# Editing a nanobody against a Clostridium ASCH domain-containing protein

Target, the ASCH domain-containing protein: MEKPILFNTEMVQAILEGRKTQTRRIIKNKYENADIQWFRNKYGTRLVYMQNDVEEPIKNPDGTTSHKLRAMEEIKEPYEIGDILYVRETWMIQSMKNFDKKVKFLYKAEPNKELNEVSLTSERYEDLIKYFCKNGWQPSLFMPKTAARIFLKVVGVRAEKLQALDYEEAIREGIKAGYDGWTSVFKDLWDSTVNKKDIDMYGWNSNPWVWVIEFEKIEKC

Starting nanobody, numbered sequentially along its chain: QVQLQESGGGSVQAGGSLTLSCAASGYTEGIILMGWFRQAPGKENEGVAAILLESDEETYADSVKGRFTISRDNAKDTVYLRMNSLKPEDTAIYYCASERESKKRNGPKIYWGQGTQVTVSS

Backbone model:
């Protein structure tokens, strides 16, 4: 199954150059009163939302205390090892040929590269007309799958706190930095991708939980 | 195969707020993305906000960043667009859009709602 993944132009360039082989994606806490934490039992270790029930601990007659049962929900990985991802990147339509239902795409990461012409069904061609814009580059969010040209195979998935990232992993995230000062470079990159309203919760300084997705670029026929 | 129903549109004064909702029904298994587009009179479609359902990753158009927030309710296959600090240029018909994974050769089809009008007066 092929799943979409979004990258900004610099990160697409890092992928194309072979520098970027990891990406970190925020694990959002979907409950106001829950913690994200590891849970271990006889069946293994998994990441969970653990709801903190705020009811008072119960004092037993023997002087011990009992806690109300806490609600728990496993946090599902967004991708699995072996998944094929198609990259959505900043794009535009260069030309459309209505008679043939053919389209040429441009990509901001390689704006001067001659690109293959894509033949479309009438249905997809009509859908694509809605994306045509005279004013240039379109956001990656709205790139149709038919325009996708970069495919990645997921080779690793793990969860960790954001600041567990080290220098070698920061390089594999695609930053250009020397050993001195790389943290500041990565912090600026990370914080630039976080909505201003969310910076206190998901910015670098808050050290949020993230999925670490390891991938390799593949050739797709 | 997928039906999208928008609600929550209306008229507000500049600086006001509205929340749009979009409920998906029908064969909703395999929906990978839900989001919002808008079309102002005489203008081309503009993508506004979207969320990837597997990763909960959100994306916004630059024109609405910091003012609009997309969110979802997993239990109901519903997404919301909270629009704050509304400006007259936000006046448009807002369309819910959903991308469902397709096993057919031509890749995923995009499904569109009927649209809901948002009018922001100065």
């Amino acid at each position: 199954m092929e799943k979409p993944i979004l990258f900004n132009t610099e990160m697409v360039q890092a992928i194309l150059e072979g520098r970027k082989t990891q990406t970190r994606r925020i694990i959002k806490n979907k409950y106001e009163n829950a913690d994200i934490q590891w849970f271990r039992n006889k069946y293994g270790t998994r990441l969970v939302y653990m709801q903190n029930d705020v009811e008072e601990p119960i004092k037993n007659p023997d002087g011990t205390t009992s806690h109300k049962l806490r609600a728990m929900e496993e946090i599902k990985e967004p991708y699995e090892i072996g998944d094929i991802l198609y990259v959505r990147e900043t794009w535009m339509i260069q030309s459309m040929k209505n008679f043939d239902k053919k389209v040429k795409f441009l990509y901001k990461a390689e704006p001067n590269k001659e690109l293959n012409e894509v033949s479309l069904t009438s249905e997809r061609y009509e859908d694509l007309i809605k994306y045509f814009c005279k004013n240039g580059w379109q956001p990656s969010l709205f790139m149709p799958k038919t325009a996708a040209r970069i495919f990645l195979k997921v080779v690793g998935v793990r969860a960790e706190k954001l600041q567990a990232l080290d220098y070698e992993e920061a390089i594999r995230e695609g930053i250009k930095a020397g050993y001195d000062g790389w943290t500041s470079v990565f912090k600026d990159l990370w914080d630039s991708t976080v909505n201003k309203k969310d910076i206190d919760m998901y910015g670098w300084n808050s050290n949020p939980w993230v999925w670490v997705i390891e991938f390799e670029k593949i050739e797709k026929c | 195969q997928v039906q999208l129903q928008e609600s929550g549109g209306g008229s507000v004064q500049a600086g006001g707020s509205l929340t749009l909702s979009c409920a998906a029904s029908g064969y909703t298994e395999g929906i990978i993305l839900m989001g919002w587009f808008r079309q102002a009179p005489g203008k081309e479609n503009e993508g506004v906000a979207a969320i990837l359902l597997e990763s909960d990753e959100e994306t916004y158009a630059d024109s609405v960043k910091g003012r609009f927030t997309i969110s979802r309710d997993n239990a109901k296959d519903t997404v919301y667009l909270r629009m704050n600090s509304l400006k007259p240029e936000d006046t448009a018909i807002y369309y819910c859009a959903s991308e469902r994974e397709s096993k057919k050769r031509n890749g995923p089809k995009i499904y569109w709602g009927q649209g809901t009008q948002v009018t922001v007066s100065s």

All structures and binding changes here are computed, not measured.

## L33F and P108E

Problem: In the binder's CDR1, L33 grazes target R88 and L141. In CDR3, P108 rests against target K145 and hydrogen-bonds through its backbone to R124. Is this candidate predicted to bind more or less avidly than the start?

Solution: More avidly, so both edits stay. F33 packs against target L141 and F142, while E108 forms a salt bridge with R124. Better hydrophobic packing, charge pairing or both may explain the gain.

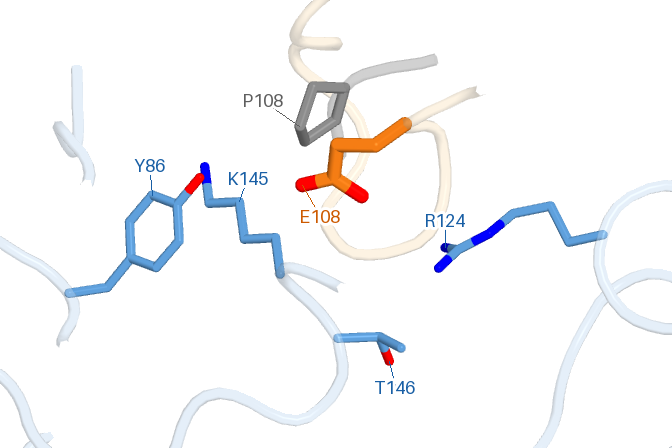
P108E near target R124, K145 and T146, with the old side chain gray, the new orange and target residues blue. These views use one predicted model apiece and draw its polar contacts as dashes; the text follows the consensus of the predictions, so the two can differ.

## E29D and G107T

Problem: Binder E29 (CDR1) has no lasting contact, and G107 (CDR3) brushes target R124. Do these edits improve predicted binding?

Solution: Yes, and both are kept. Neither new residue holds a steady contact, so the benefit may be indirect: binder E101 gains a salt bridge with target K145, and binder R105 no longer sits near the like-charged target K220.

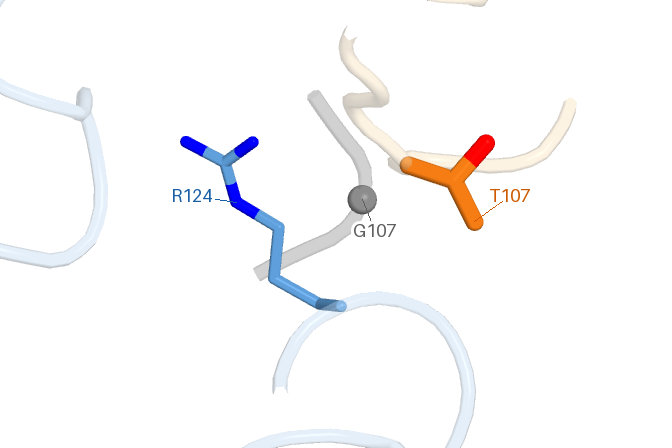
G107T beside target R124.

## E99Y and E108Y

Problem: In CDR3, binder E99 pairs with target R88. Binder E108 pairs with target R124 and hydrogen-bonds to the backbone of K145 and T146. How does predicted binding shift, if at all?

Solution: Sharply downward, and no reliable pose emerges. Tyrosines are bulky and uncharged, probably poor substitutes for glutamates facing arginines.

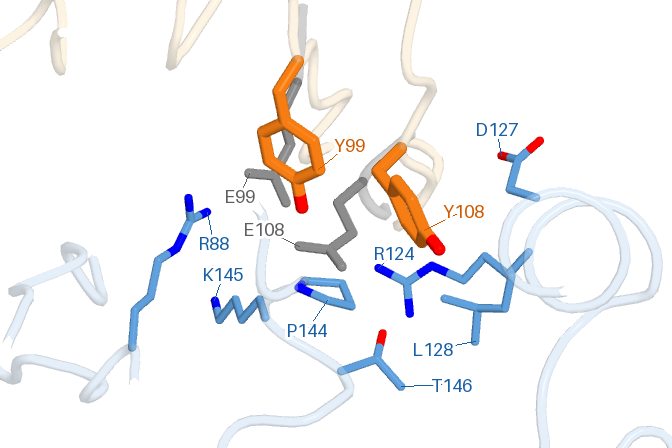
E99Y and E108Y near target R88, R124 and K145.

## E99R and I110L

Problem: Binder E99 pairs with target R88, and I110 (CDR3) lies against target R124. What happens to predicted binding?

Solution: It gets much weaker, leaving the pose uncertain. Repulsion between the new arginine and target R88 is plausible, though I110L may contribute.

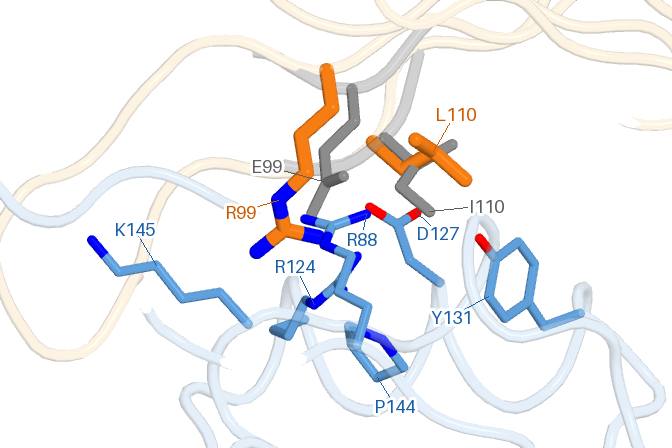
E99R and I110L, overlaid on the earlier design's pose, near target R88, R124 and Y131.

## F33L and K109I

Problem: Binder F33 packs against target L141 and F142, and K109 (CDR3) forms a salt bridge with target E123. Would these edits strengthen the modelled grip?

Solution: No, they weaken it. L33 still reaches both partners, but I109 has no steady contact, suggesting that the lost charge pair matters.

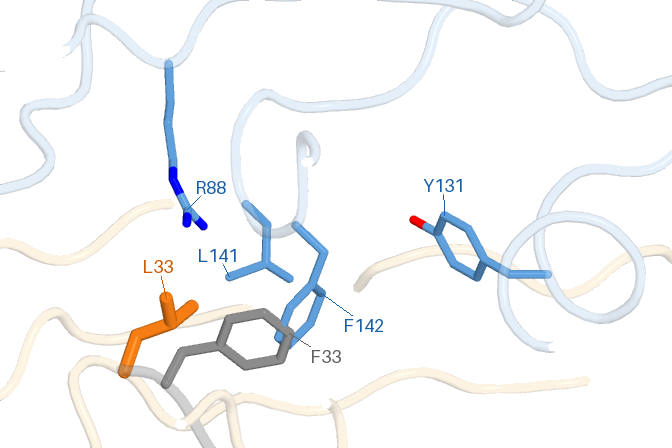
F33L beside target L141 and F142.

## E54Q and E57R

Problem: In CDR2, binder E54 and E57 form salt bridges with target K3 and R25, respectively. Is this candidate predicted to bind more or less avidly than the best design so far?

Solution: Far less avidly, with no dependable pose. Neutralizing one acid and reversing the other's charge probably clashes with this basic patch.

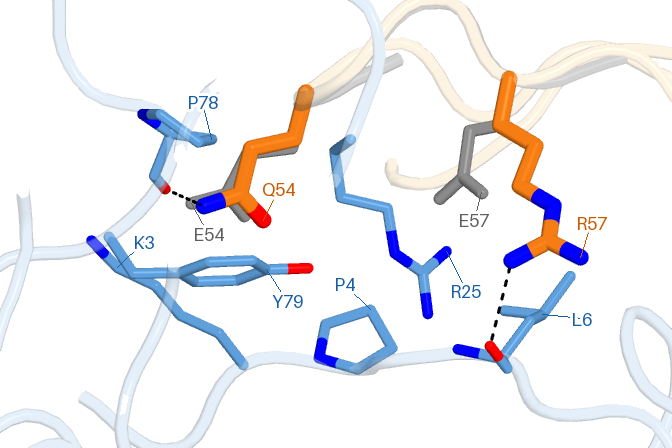
E54Q and E57R near target K3 and R25.

## K103R and E108G

Problem: Binder K103 (CDR3) touches target M1, while E108 engages target R124, K145 and T146. Does predicted binding go up?

Solution: No, it drops. R103 has no stable partner, and G108 makes only a backbone hydrogen bond to target R124. Losing the glutamate's packing and charge is a likely cost.

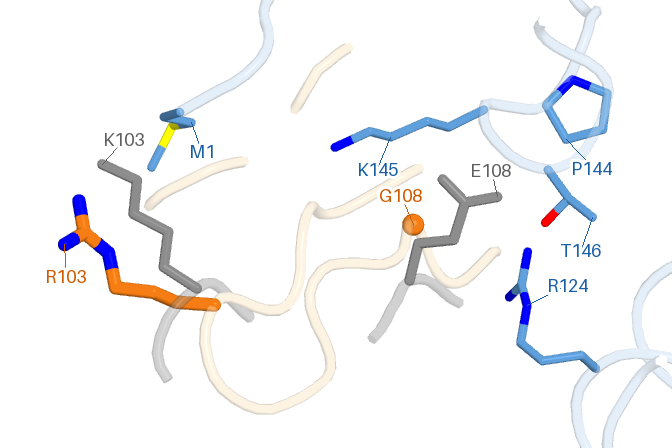
K103R and E108G near target M1, R124 and K145.

## E57Y and K109R

Problem: Binder E57 pairs with target R25, and K109 with target E123. Which way, if any, does predicted binding move?

Solution: Downward. Y57 packs against target L6 instead, and R109 touches E123 without a salt bridge despite its positive charge. Packing apparently cannot replace these pairs.

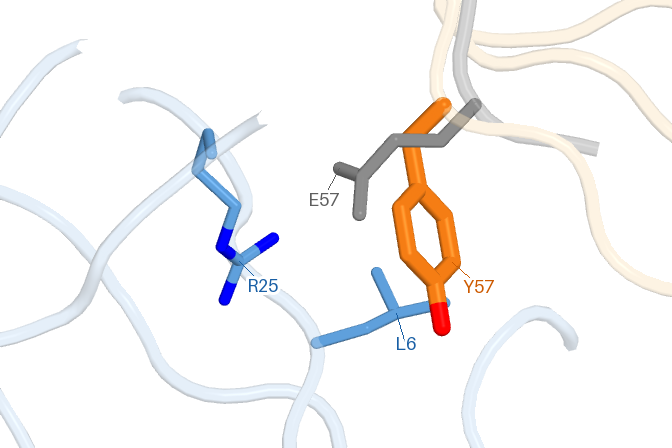
E57Y near target L6 and R25.

## F33L and E57F

Problem: Binder F33 sits against target L141 and F142, and E57 pairs with target R25. What becomes of predicted binding?

Solution: It weakens. The pose shifts, L33 keeps only target F142, and F57 packs against R25, P78, Y79 and I213. This broader contact seemingly fails to offset the lost salt bridge and the smaller residue at 33.

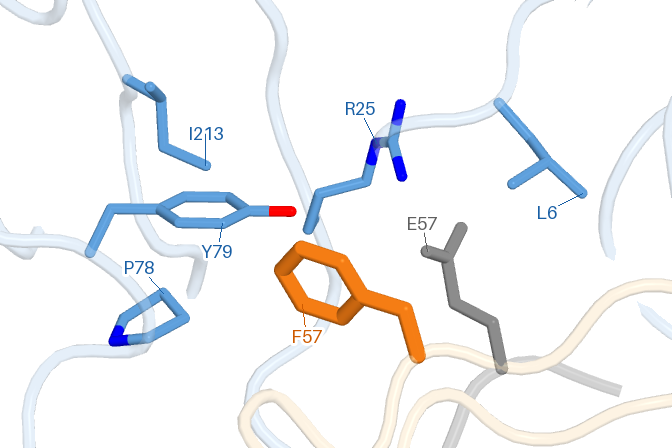
E57F among target R25, P78, Y79 and I213.

## E99A and E101H

Problem: In CDR3, binder E99 pairs with target R88, and E101 with target K145. Would this candidate grip more tightly in the prediction?

Solution: No, more loosely. A99 has no steady partner and H101 only skims K145, so the lost negative charges are the likely cause.

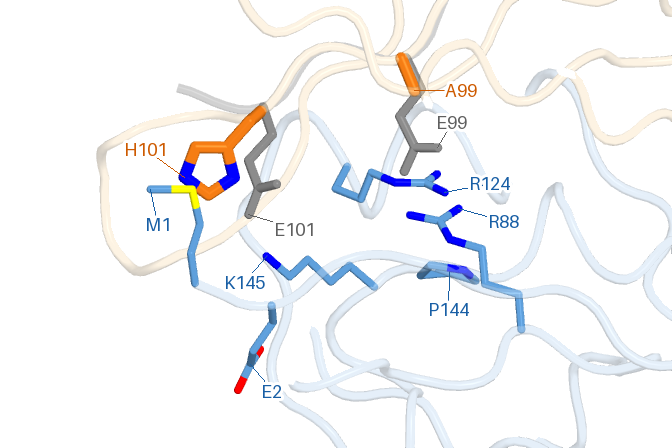
E99A and E101H near target R88 and K145.

## E108Q and K109E

Problem: Binder E108 and K109 form salt bridges with target R124 and E123, respectively. Is binding expected to be more or less avid?

Solution: Less avid. Q108 packs against target R124, P144 and K145 and keeps the K145 backbone hydrogen bond, but both salt bridges vanish. E109 makes no lasting contact, perhaps repelled by E123.

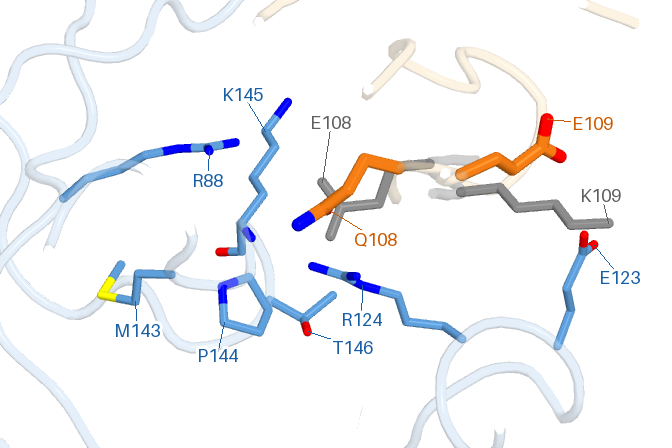
E108Q and K109E near target E123, R124 and K145.

## F33I and K109Y

Problem: Binder F33 contacts target L141 and F142, and K109 pairs with target E123. Do these edits help predicted binding?

Solution: No, it worsens. I33 reaches only F142, and Y109 merely grazes E123. Reduced packing, the missing charge or both could be responsible.

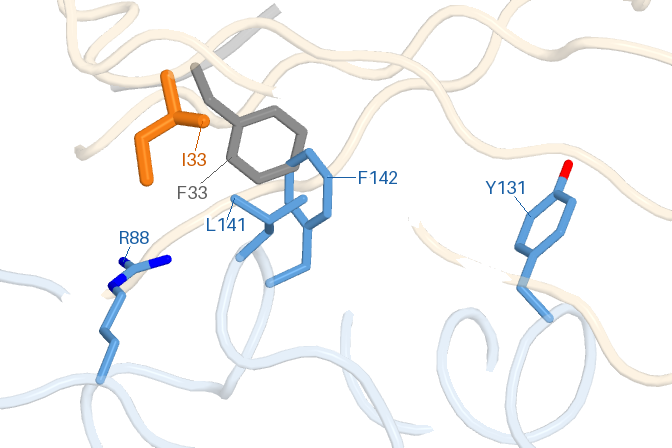
F33I beside target L141 and F142.

## S55T and K103R

Problem: Binder S55 (CDR2) has no steady contact, and K103 touches target M1. How does predicted binding shift, if at all?

Solution: Upward, so both edits join the best design so far. T55 brushes target P78 and Y79, and binder T59 gains packing against target P139. Yet R103 loses M1, and binder E54 loses its salt bridge with target K3, so the contacts do not clearly explain the gain.

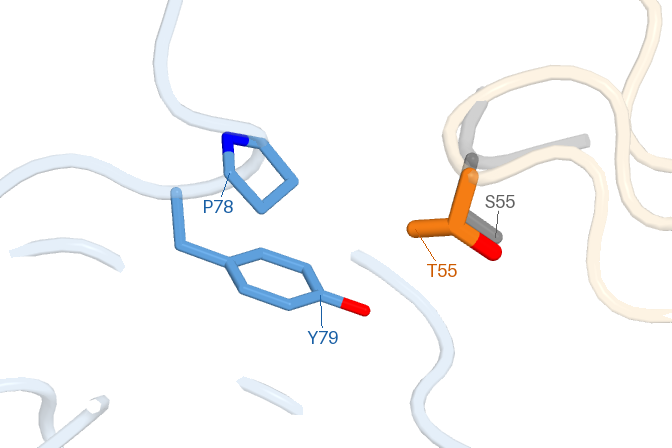
S55T near target P78 and Y79.

## T59W and E108K

Problem: Binder T59 (CDR2) packs against target P139 and L141. Binder E108 now touches target K145 and hydrogen-bonds to its backbone. What happens to predicted binding?

Solution: It falls steeply. W59 adds contact with target F142, but K108 loses the hydrogen bond, and binder packing against target Y131 and F132 is reduced. A lysine among basic residues, the tryptophan's bulk or both may unsettle the interface.

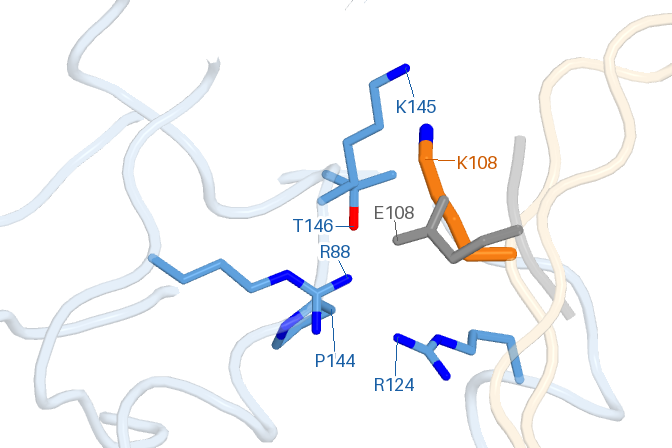
E108K near target R124, K145 and T146.

## F33L and T107I

Problem: Binder F33 packs against target L141 and F142, while T107 has no steady contact. Would these edits tighten the modelled grip?

Solution: No, they loosen it greatly. L33 only skims target R88 and L141, I107 finds no stable partner, and contacts with target F132 and P139 are lost. Poorer hydrophobic packing is plausible, but earlier F33L candidates lost less, so T107I may contribute.

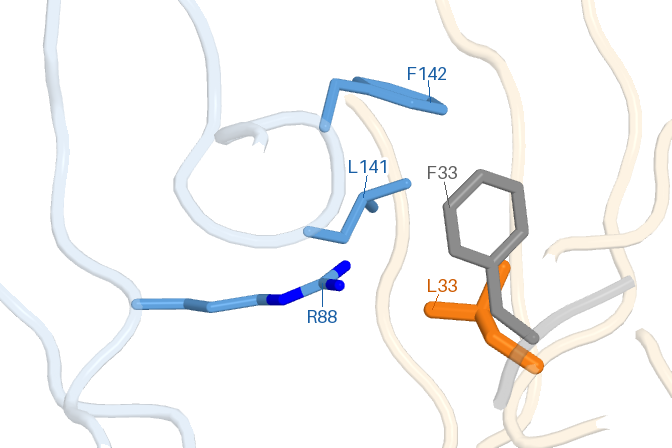
F33L near target R88, L141 and F142.

## The final design

The best design overall carries E29D, L33F, S55T, K103R, G107T and P108E. It is predicted to bind far better than the start, with a confidently modelled interface.

Final sequence: QVQLQESGGGSVQAGGSLTLSCAASGYTDGIIFMGWFRQAPGKENEGVAAILLETDEETYADSVKGRFTISRDNAKDTVYLRMNSLKPEDTAIYYCASERESRKRNTEKIYWGQGTQVTVSS

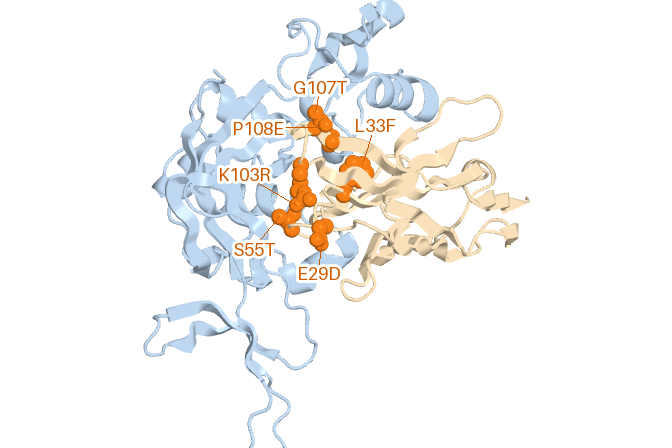
The final complex, with the target pale blue, the binder pale orange and side chains differing from the start as orange spheres.

## What the predictions favor

The predictions favor hydrophobic packing combined with matched charges, although edits always came in pairs, leaving individual effects inferred.

Target L141 and F142 appear to prefer phenylalanine at binder 33, supported by binder F37, A50, L52 and T59. Binder I110 and framework residues N45 and W112 cover the area around target Y131 and F132.

Glutamates suit binder 57, 58 and 99, facing target R25, K28 and R88. Glutamate also suits binder 108, which hydrogen-bonds to the backbone of target K145, while lysine suits 109, opposite target E123. Contacts with target M1 and K3 appear dispensable.

The predictions argue against smaller aliphatic residues at 33, against removing or reversing the charges at 57, 99, 108 and 109, and against trading salt bridges for aromatic bulk.